Side-chain choices for a minibinder against a FAS1-like dehydratase domain

A protein surface that mixes oily and polar groups makes competing demands on a binder. Hydrophobic side chains benefit from being covered, while charges, hydroxyls and backbone amides need new partners if they are to give up water. The site considered here, on a FAS1-like dehydratase domain-containing protein from Cystobacterineae, posed that problem, with a glutamate-rich strand lying beside largely hydrophobic helices.

The target sequence was: MALDPKFVGRAYGPFTYEIGREKLREFSLILGGSVPSAGTFGEPPEHVSPLLYSQEAAQAGPYGDVIAFPSFAVVFAIRPFSAAIADPELGVDRVRLVHGEQELEFLGVMRPGDVLTTTGSITELYRKAGMDFLVVTTETRNAKGEPVVRGVWTAVIRPA

The starting minibinder, 74 residues long, was: MHLKLILNSDGGATAINKQGESVDIPVDQYASPRTKAEFAKLIGTDDAEFVEFMLAETKRAVKLDAMPMRELLE

Folding the sequences together gives this model.
């Protein structure tokens, strides 16, 4: 069953996310692999850059504060894509979702305390090589309305 | 800063700057001296610690993309 192209242009959002300094620290530690090893949650491993958890190190660096890093942007920028996958009118069967691709464009620096708003819409629905493709394009803006992240999120779905 | 990252399912990535110049990063080359030098030139910095930071973060972003979608979308 092919996804109905009439849904091209359907919008999801706005979704609001406030960047928490402690959440950034927790996320960087989990991705660095230090948290599962001993429950030493508050002690970053040596291989995790202080730019991710130390305000003093980050303020001395090129951006003047701890910044949101590329892997963290997925936490908030994915929201419209997730909403499209969950949209019952669209009818995506998550069990049949076999692949995803992401393009992330970083346009501005994101800091703890920033309040981010992400919107997105379905920009493509097509079938190729026997698979269904759902493409959602997102834009995340700070409180000043400046774009900081744009994303292109692609789901490859095995037809029913 | 304007940086586009294309995250590949094989574990590699492509980084593209505002001018359209690009660096392909194979899955096993995130820490190689060649990749560091090319990435530093791409983003216009001589700060080796920052280059290592950005490459490590790109590798982590690819790791998230390689997770099953249902785990990522929870």
């Amino acid at each position: 069953m092919a996804l109905d192209p009439k849904f091209v242009g359907r919008a999801y959002g706005p979704f609001t996310y406030e960047i928490g300094r402690e959440k950034l620290r927790e996320f960087s530690l989990i991705l660095g692999g230090s948290v599962p090893s001993a429950g030493t949650f508050g002690e970053p491993p040596e291989h995790v850059s202080p730019l991710l958890y130390s305000q003093e190190a980050a303020q001395a660096g090129p951006y003047g504060d701890v910044i949101a890093f590329p892997s963290f942007a997925v936490v908030f920028a994915i929201r419209p894509f997730s909403a499209a996958i969950a949209d019952p009118e669209l009818g995506v069967d998550r069990v049949r979702l076999v692949h995803g691709e992401q393009e992330l464009e970083f346009l501005g620096v994101m800091r703890p305390g920033d309040v981010l708003t992400t919107t997105g819409s379905i920009t493509e629905l097509y079938r190729k090589a026997g698979m269904d493709f759902l493409v959602v394009t997102t834009e995340t803006r700070n409180a000043k309305g400046e774009p900081v992240v744009r994303g292109v999120w692609t789901a490859v779905i095995r037809p029913a | 800063m304007h940086l586009k990252l294309i995250l590949n399912s094989d574990g590699g990535a492509t980084a593209i700057n505002k001018q359209g110049e690009s660096v392909d990063i194979p899955v096993d080359q995130y820490a190689s001296p060649r990749t560091k030098a090319e990435f530093a030139k791409l983003i216009g910095t001589d700060d080796a610690e920052f280059v290592e930071f950005m490459l490590a973060e790109t590798k982590r972003a690819v790791k998230l993309d390689a997770m099953p979608m249902r785990e990522l979308l929870e």

All structures and changes in binding described here were computed, and none was measured. Each trial applied one or more mutations to the best binder so far, called the reference, and was compared with it.

Trial 1. With p.Ser9Pro, predicted binding was stronger, and this variant became the reference. The starting design could not be placed reliably on the target, whereas the new Pro9, in the loop just after the binder's first strand, rested against target His99, Gly100 and Glu101. Proline restricts the backbone and offers a small nonpolar surface, so it may have steadied the end of the strand in a shape that suited the target.

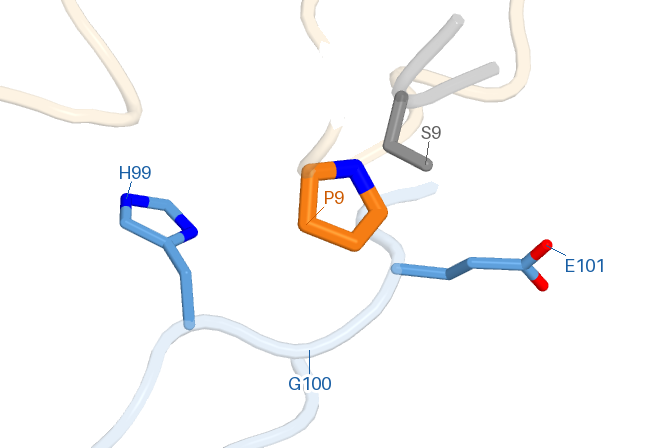
The site of p.Ser9Pro, with the old side chain in gray, the new one in orange, and target His99, Gly100 and Glu101 in blue. Here and below, any dashes link polar atoms that lie close in one sampled model; the description keeps to bonds found in a majority of the models.

Trial 2. The mutation p.Asp65Glu left predicted binding about the same and was not kept. In the binder's second helix, Asp65 had hydrogen-bonded to target His99 and lain against Gln102. Glutamate preserved these interactions and added packing on His99. The site apparently accepted a carboxylate at either reach.

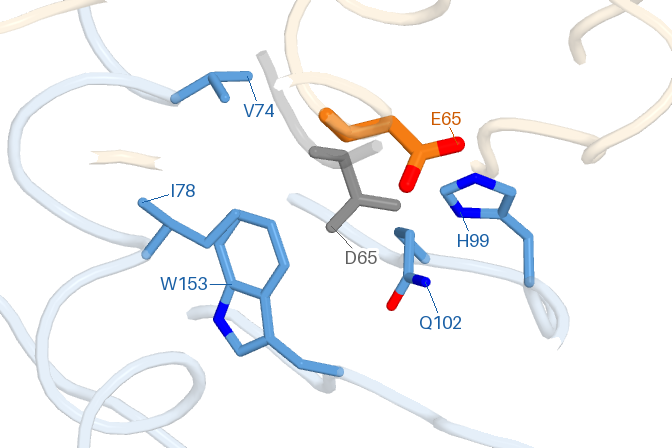
Binder p.Asp65Glu beside target residues including His99, Gln102 and Trp153.

Trial 3. Predicted binding was weaker with p.Glu57Met, so the reference stood. Glu57, also in the second helix, had packed against target Phe69 and Pro70 while hydrogen-bonding to the backbone and side chain of Ser71. Methionine retained only the Phe69 contact. Elsewhere, binder Met54 reached target Phe69 and binder Met69 reached target His99, but this extra packing seemed a poor exchange for the polar attachment to Ser71.

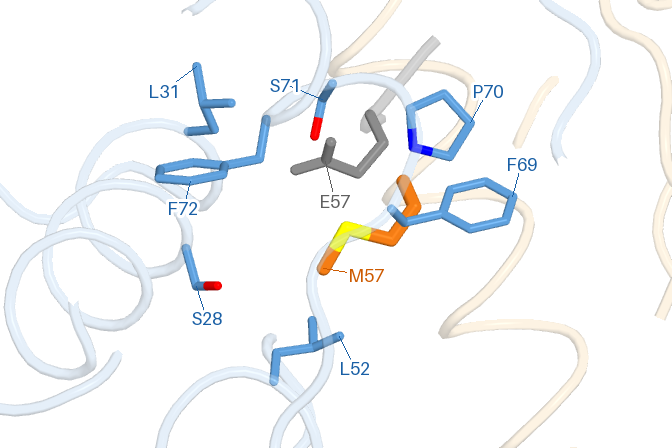
The p.Glu57Met mutation, with target Phe69, Pro70 and Ser71 among its neighbours.

Trial 4. The pair p.Leu5Val + p.Glu57Gln was predicted to impair binding and was dropped. In the binder's first strand, Val5 kept the backbone hydrogen bond with target Leu104 and the packing on Phe106, but lost leucine's contact with Pro70. Binder Gln57 still met target Phe69 and Pro70 and now touched Leu52, while binder Phe53 gained target Leu51. The glutamine bonded to the side chain of target Ser71 but no longer to its backbone. Either the shorter hydrophobe or the loss of the carboxylate could have been responsible.

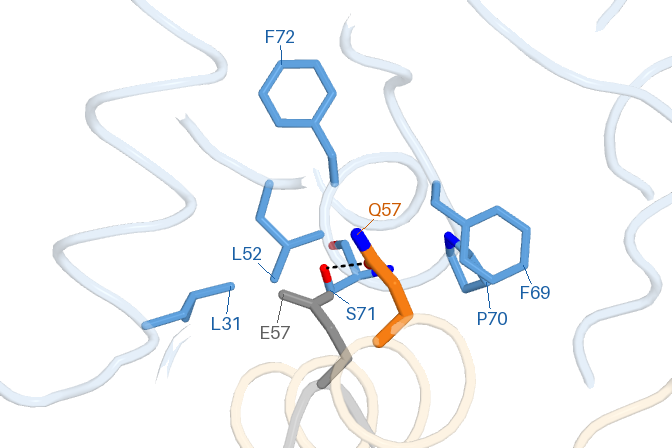
A view of p.Glu57Gln with target residues including Leu52, Phe69, Pro70 and Ser71.

Trial 5. With p.Arg60Ile + p.Leu64Arg, predicted binding was far weaker, and neither mutation was retained. Along the second helix, Arg60 had lain against target Leu31 and Ser71, and binder Leu64 had also touched Ser71. The variant had no dependable bound arrangement, so its contacts could not be read. Putting a charge in place of leucine near a mostly hydrophobic surface was a plausible cause, although the two mutations were not tested separately.

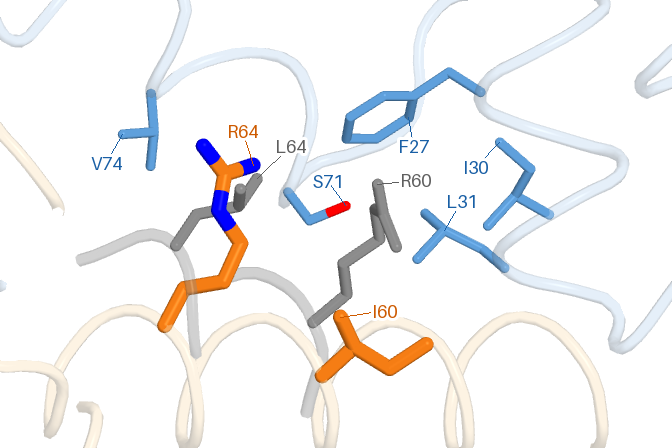
Binder p.Arg60Ile + p.Leu64Arg with target Phe27, Ile30, Leu31, Ser71 and Val74.

Trial 6. Introducing p.Leu72Phe made no clear difference to predicted binding, and leucine stayed. Near the end of the binder's second helix, Leu72 had only grazed target Ile78, while the larger phenylalanine settled against it. The fuller contact brought no evident advantage.

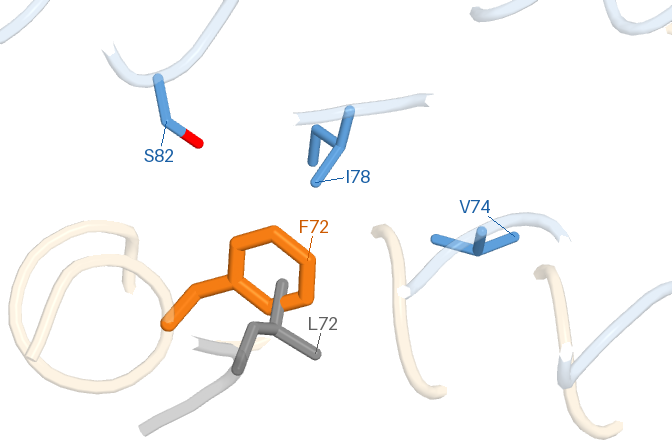
The p.Leu72Phe mutation near target Val74, Ile78 and Ser82.

Trial 7. The combination p.Leu3Met + p.Ile6His weakened predicted binding and was set aside. Both positions lay in the first strand, where Leu3 had paired backbone to backbone with target Phe106, and binder Ile6 had leaned on target Glu101. After the change, the binder's placement became uncertain. Methionine has the same backbone groups as leucine, so any harm to strand pairing was presumably indirect, and neither mutation could be singled out.

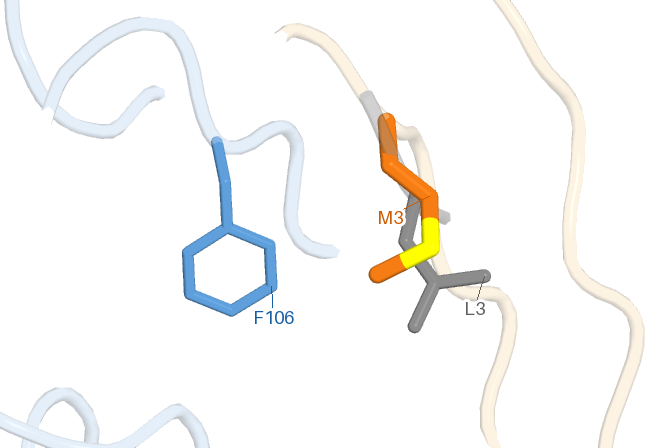
Binder p.Leu3Met alongside target Phe106.

Trial 8. Together, p.Lys63Glu + p.Leu73Ala were predicted to improve binding, and both entered the reference. Position 63 in the second helix had no persistent contact with the target as either lysine or glutamate. Binder Leu73 had brushed target Val75, Arg79 and Ser82, and alanine made no lasting contact in its place. The contacts did not explain the gain, which might have come from altered charge or the behaviour of the helix itself.

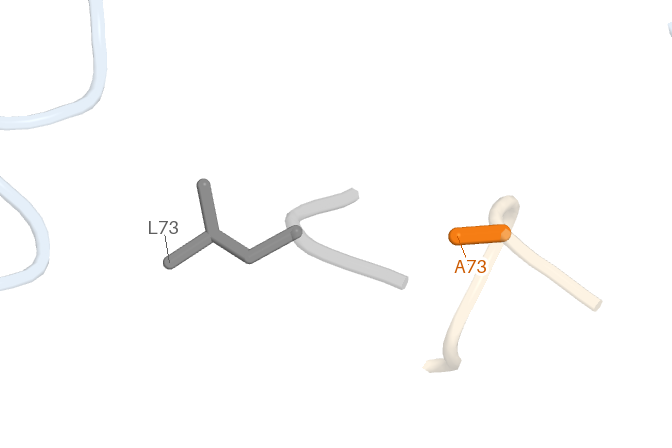
The site of p.Leu73Ala, with the old binder overlaid on the new pose and no target residue near enough to draw.

Trial 9. The mutation p.Arg60Tyr gave weaker predicted binding and was not carried forward. Arginine had contacted target Leu31 in this reference. Tyrosine touched both Leu31 and Ser71, and binder Met69 picked up target Ile78. These added contacts did not account for the decline, though a rigid ring may have fitted less comfortably than a flexible polar chain.

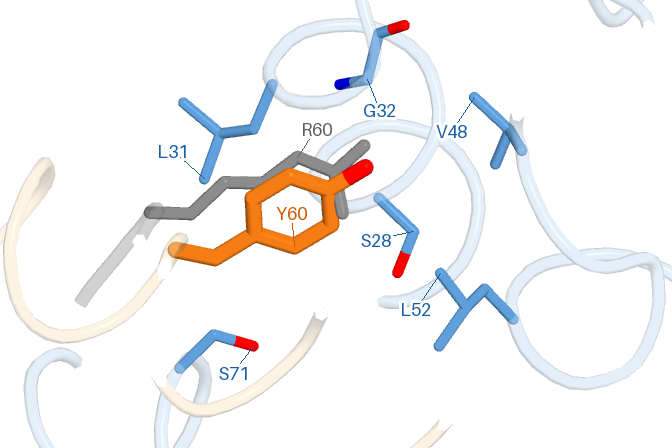
Binder p.Arg60Tyr among target residues including Leu31, Leu52 and Ser71.

Trial 10. Predicted binding became stronger with p.Asn8Lys, which joined the reference. At the end of the first strand, asparagine and lysine alike made only glancing contact with target Glu101, while binder Glu49 gained a contact with target His47. A positive charge near the target's acidic strand may have helped through longer-range attraction, but no salt bridge appeared to support that reading.

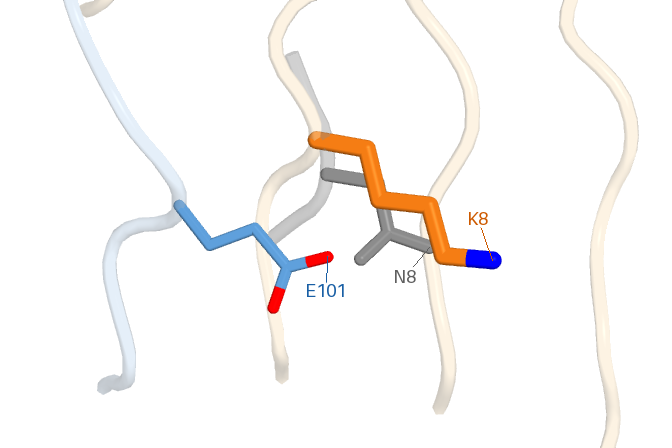
The p.Asn8Lys mutation next to target Glu101.

Trial 11. The change p.Glu57Leu was predicted to impair binding severely, and glutamate was retained. Leucine packed against target Phe27 and Phe69 but gave up the contacts with Leu31 and Pro70 and the hydrogen bonds to Ser71. Binder Ala61 and Leu64 gained contacts with target Ser71 and Phe27, respectively, while binder Lys4, Glu49 and Phe50 lost theirs with target Glu103, His47 and Ile67. Such scattered changes suggested that the glutamate had helped to position more than its own stretch of helix.

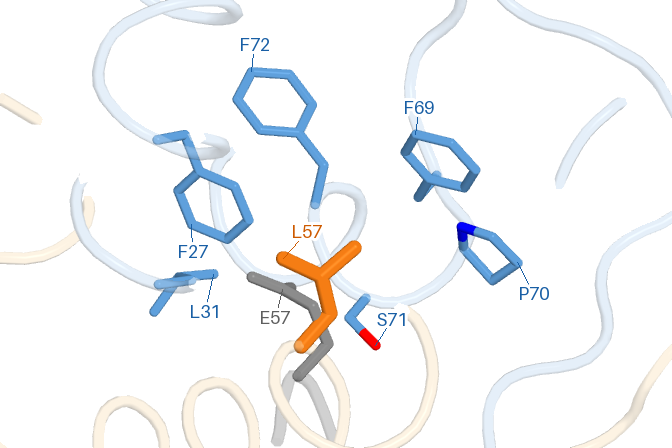
A view of p.Glu57Leu with target residues including Phe27, Phe69 and Ser71.

Trial 12. With p.Pro68Leu + p.Glu74Gln, predicted binding was stronger, and the pair was carried forward. Neither original residue had held a stable contact. Now Leu68, in the second helix, packed against target Ile78, and the binder's terminal Gln74 skimmed target Arg94. Binder Lys8 also settled onto target Glu101, and binder Ala73 onto target Leu97. Replacing proline may have regularized the helix while supplying a hydrophobic partner for Ile78, but the credit could not be divided between the mutations.

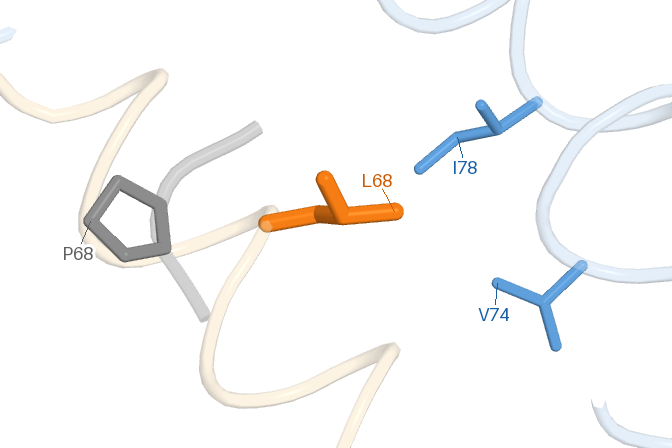
Binder p.Pro68Leu with target Val74 and Ile78, the old binder superimposed on the new pose.

Trial 13. The pair p.Lys4Asn + p.Leu7Thr made predicted binding much weaker and was discarded. In the first strand, Asn4 stayed against target Glu105 and added a hydrogen bond to Glu103, which binder Ile6 now also touched. Binder Thr7 kept the backbone pairing with target Gln102 and made a further hydrogen bond to its backbone, but lost leucine's packing. Binder Lys8 and Pro9 both lost their packing on target Glu101. The new hydrogen bonds apparently could not repay the loss of packing, of a positive charge beside the acidic strand, or of both.

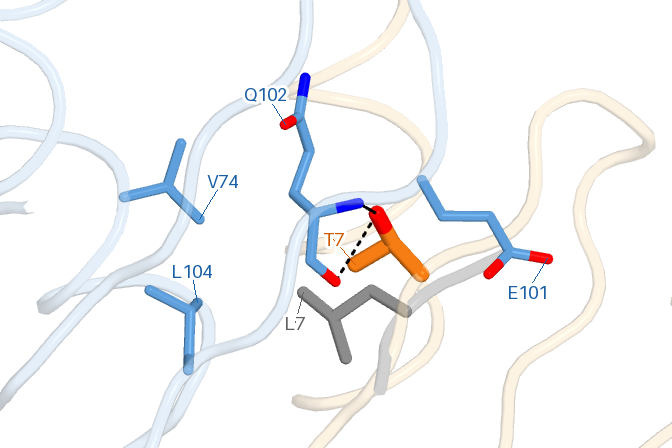
The p.Leu7Thr mutation with target Val74, Glu101, Gln102 and Leu104.

Trial 14. Predicted binding was essentially unchanged by p.Ile6Lys, so the reference stayed. Isoleucine had rested on target Glu101, and lysine extended from the first strand across both Glu101 and Glu103. The charges were complementary, but water may have screened much of their attraction.

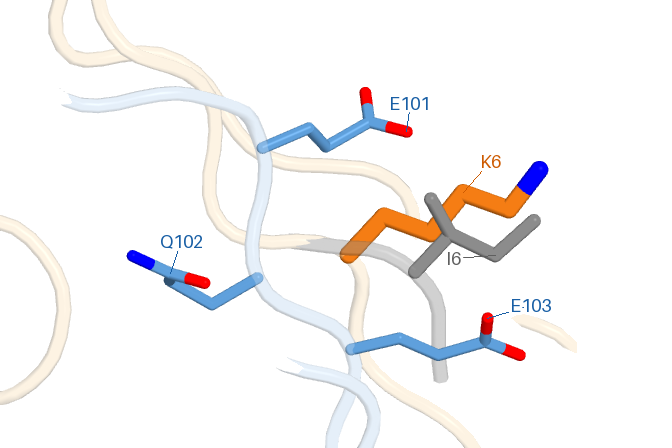
Binder p.Ile6Lys opposite target Glu101, Gln102 and Glu103.

Trial 15. With p.Glu57Trp, predicted binding was weaker, and the mutation was not adopted. The indole ring covered target Leu31, Leu52 and Phe69, at the expense of glutamate's contact with Pro70 and its hydrogen bonds to Ser71. Binder Met54 shifted from target Pro70 to Phe69, and binder Leu68 gained target Val74. Meanwhile, binder Phe50 left target Ile67, and binder Asp65 lost its hydrogen bond to target Gln102. Hydrophobic bulk again seemed unable to replace a well-placed carboxylate.

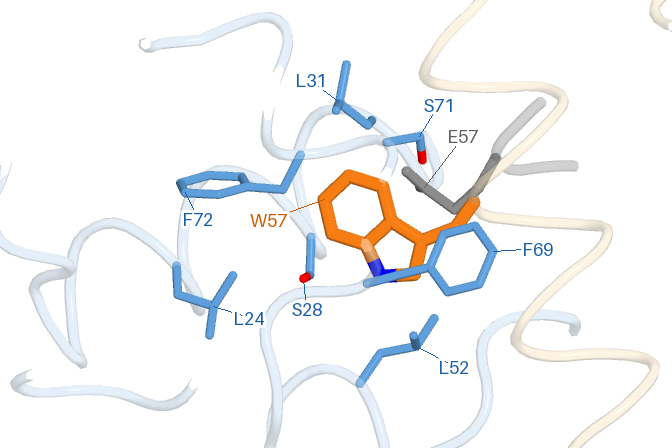
The site of p.Glu57Trp, with target residues including Leu31, Leu52, Phe69 and Ser71.

Trial 16. The mutation p.Ile6Arg was predicted to leave binding much as it was, and it was not kept. Arginine preserved the contact with target Glu101 and added packing and a salt bridge with Glu103. Binder Phe53 and Asp65 also gained packing on target Leu31 and His99, respectively. The salt bridge may have earned only about what it cost to immobilize and partly dehydrate the charged groups.

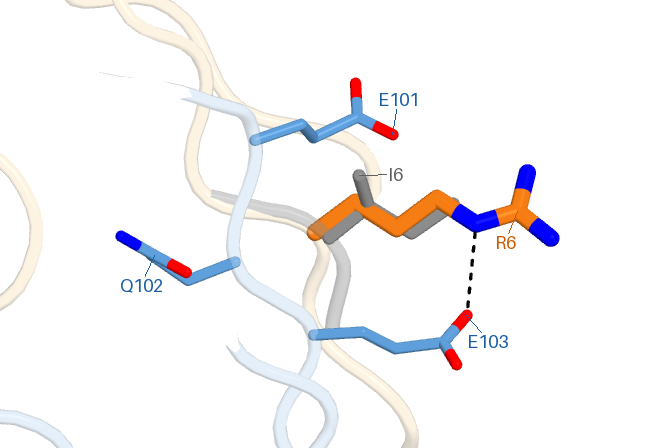
Binder p.Ile6Arg beside target Glu101, Gln102 and Glu103.

Trial 17. After p.Arg60Gln, predicted binding held level, and the reference kept its arginine. Glutamine maintained the packing on target Leu31 but not that on Ser71. Set beside the tyrosine result, this suggested that binder position 60 could do without a positive charge and was better served by a flexible polar chain than by an aromatic ring.

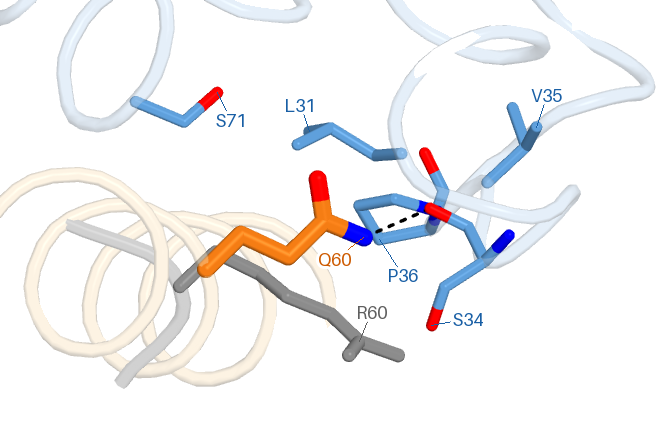
The p.Arg60Gln mutation near target residues including Leu31, Ser34 and Ser71.

Trial 18. Substituting p.Phe50Ile had little effect on predicted binding and did not change the reference. Early in the second helix, Phe50 had lain against target Tyr63 and Ile67, whereas isoleucine met target Pro62. One hydrophobic arrangement appeared to stand in for the other.

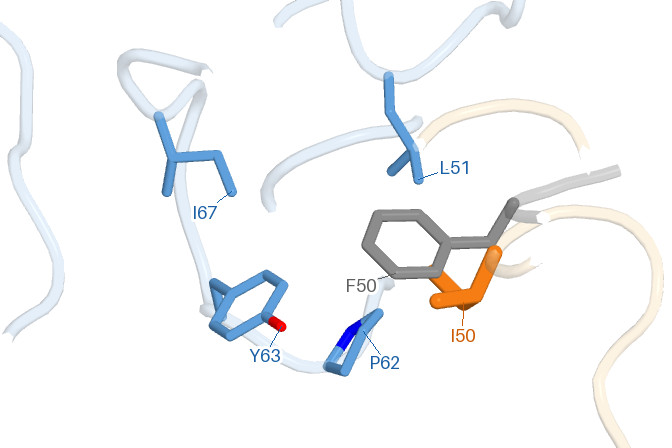
Binder p.Phe50Ile with target Leu51, Pro62, Tyr63 and Ile67.

Trial 19. With p.Ile6Asn, predicted binding was comparable to that of the reference, and isoleucine remained. Asparagine traded the packing on target Glu101 for faint contacts with Glu101, Gln102 and Glu103. Binder Phe53 gained target Ser49, and binder Asp65 added packing on target His99. Close side-chain contact at this strand position therefore seemed dispensable.

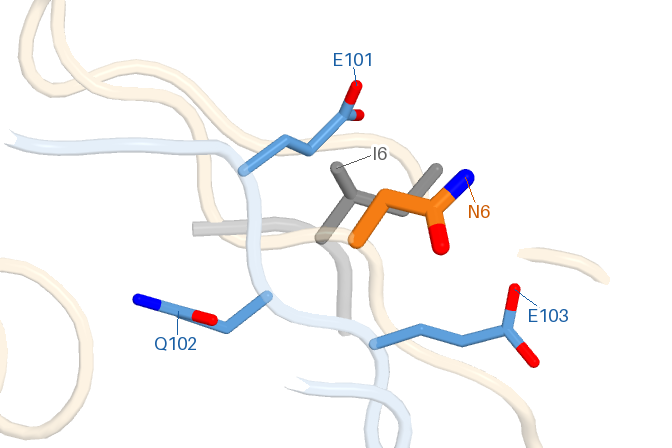
A view of p.Ile6Asn with target Glu101, Gln102 and Glu103.

The best design overall was the reference established in trial 12, carrying p.Asn8Lys + p.Ser9Pro + p.Lys63Glu + p.Pro68Leu + p.Leu73Ala + p.Glu74Gln. Its predicted binding was far stronger than that of the start, and its interface was modelled with confidence.

Its sequence was: MHLKLILKPDGGATAINKQGESVDIPVDQYASPRTKAEFAKLIGTDDAEFVEFMLAETKRAVELDAMLMRELAQ

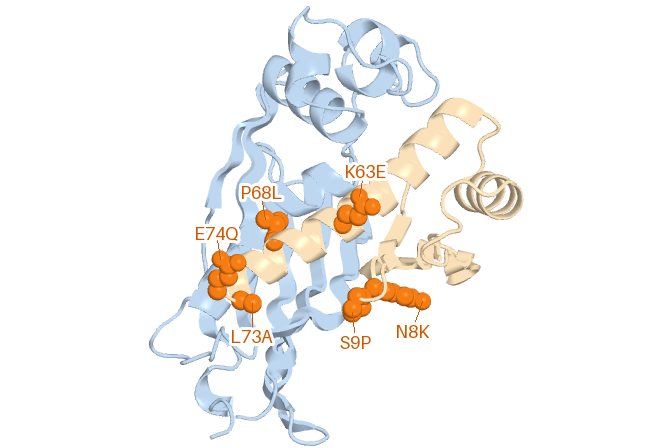
The whole final complex, with the target in pale blue, the binder in pale orange, and side chains that differ from the start as orange spheres.

For this target, the predictions favored a binder that presented a strand and a helix together. On the strand, binder Leu3, Leu5 and Leu7 paired through their backbones with target Phe106, Leu104 and Gln102, with Leu5 and Leu7 adding side-chain packing. Lysine at binder position 8 and proline at 9 each improved predicted binding in a single-mutation trial. Position 6 was permissive, accepting isoleucine, lysine, arginine or asparagine about equally.

On the helix, the clearest preference was for glutamate at binder position 57, hydrogen-bonded to the backbone and side chain of target Ser71. Another acidic residue, aspartate or glutamate at 65, engaged target His99. Hydrophobic contacts surrounded these polar ones. Binder Phe50, Phe53, Met54 and Ala61 covered the region around target Ile67, Phe69 and Pro70, while binder Leu64, Leu68, Met69, Leu72 and Ala73 covered target Val74, Ile78, Phe81, Ile85 and Leu97. Binder positions 50 and 72 each tolerated another hydrophobe, and 60 accepted arginine or glutamine. Glu63 with Ala73, and Leu68 with Gln74, were favored as pairs, with their individual shares unknown.

The predictions argued against a hydrophobic replacement for binder Glu57 and against tyrosine at 60. With less certainty, because the mutations came in pairs, they also discouraged proline at 68, arginine at 64, shorter side chains at 5 and 7, and the replacement of Leu3 or Lys4. They favored keeping the paired strand closely packed and the glutamate bonded to target Ser71 over adding contacts elsewhere.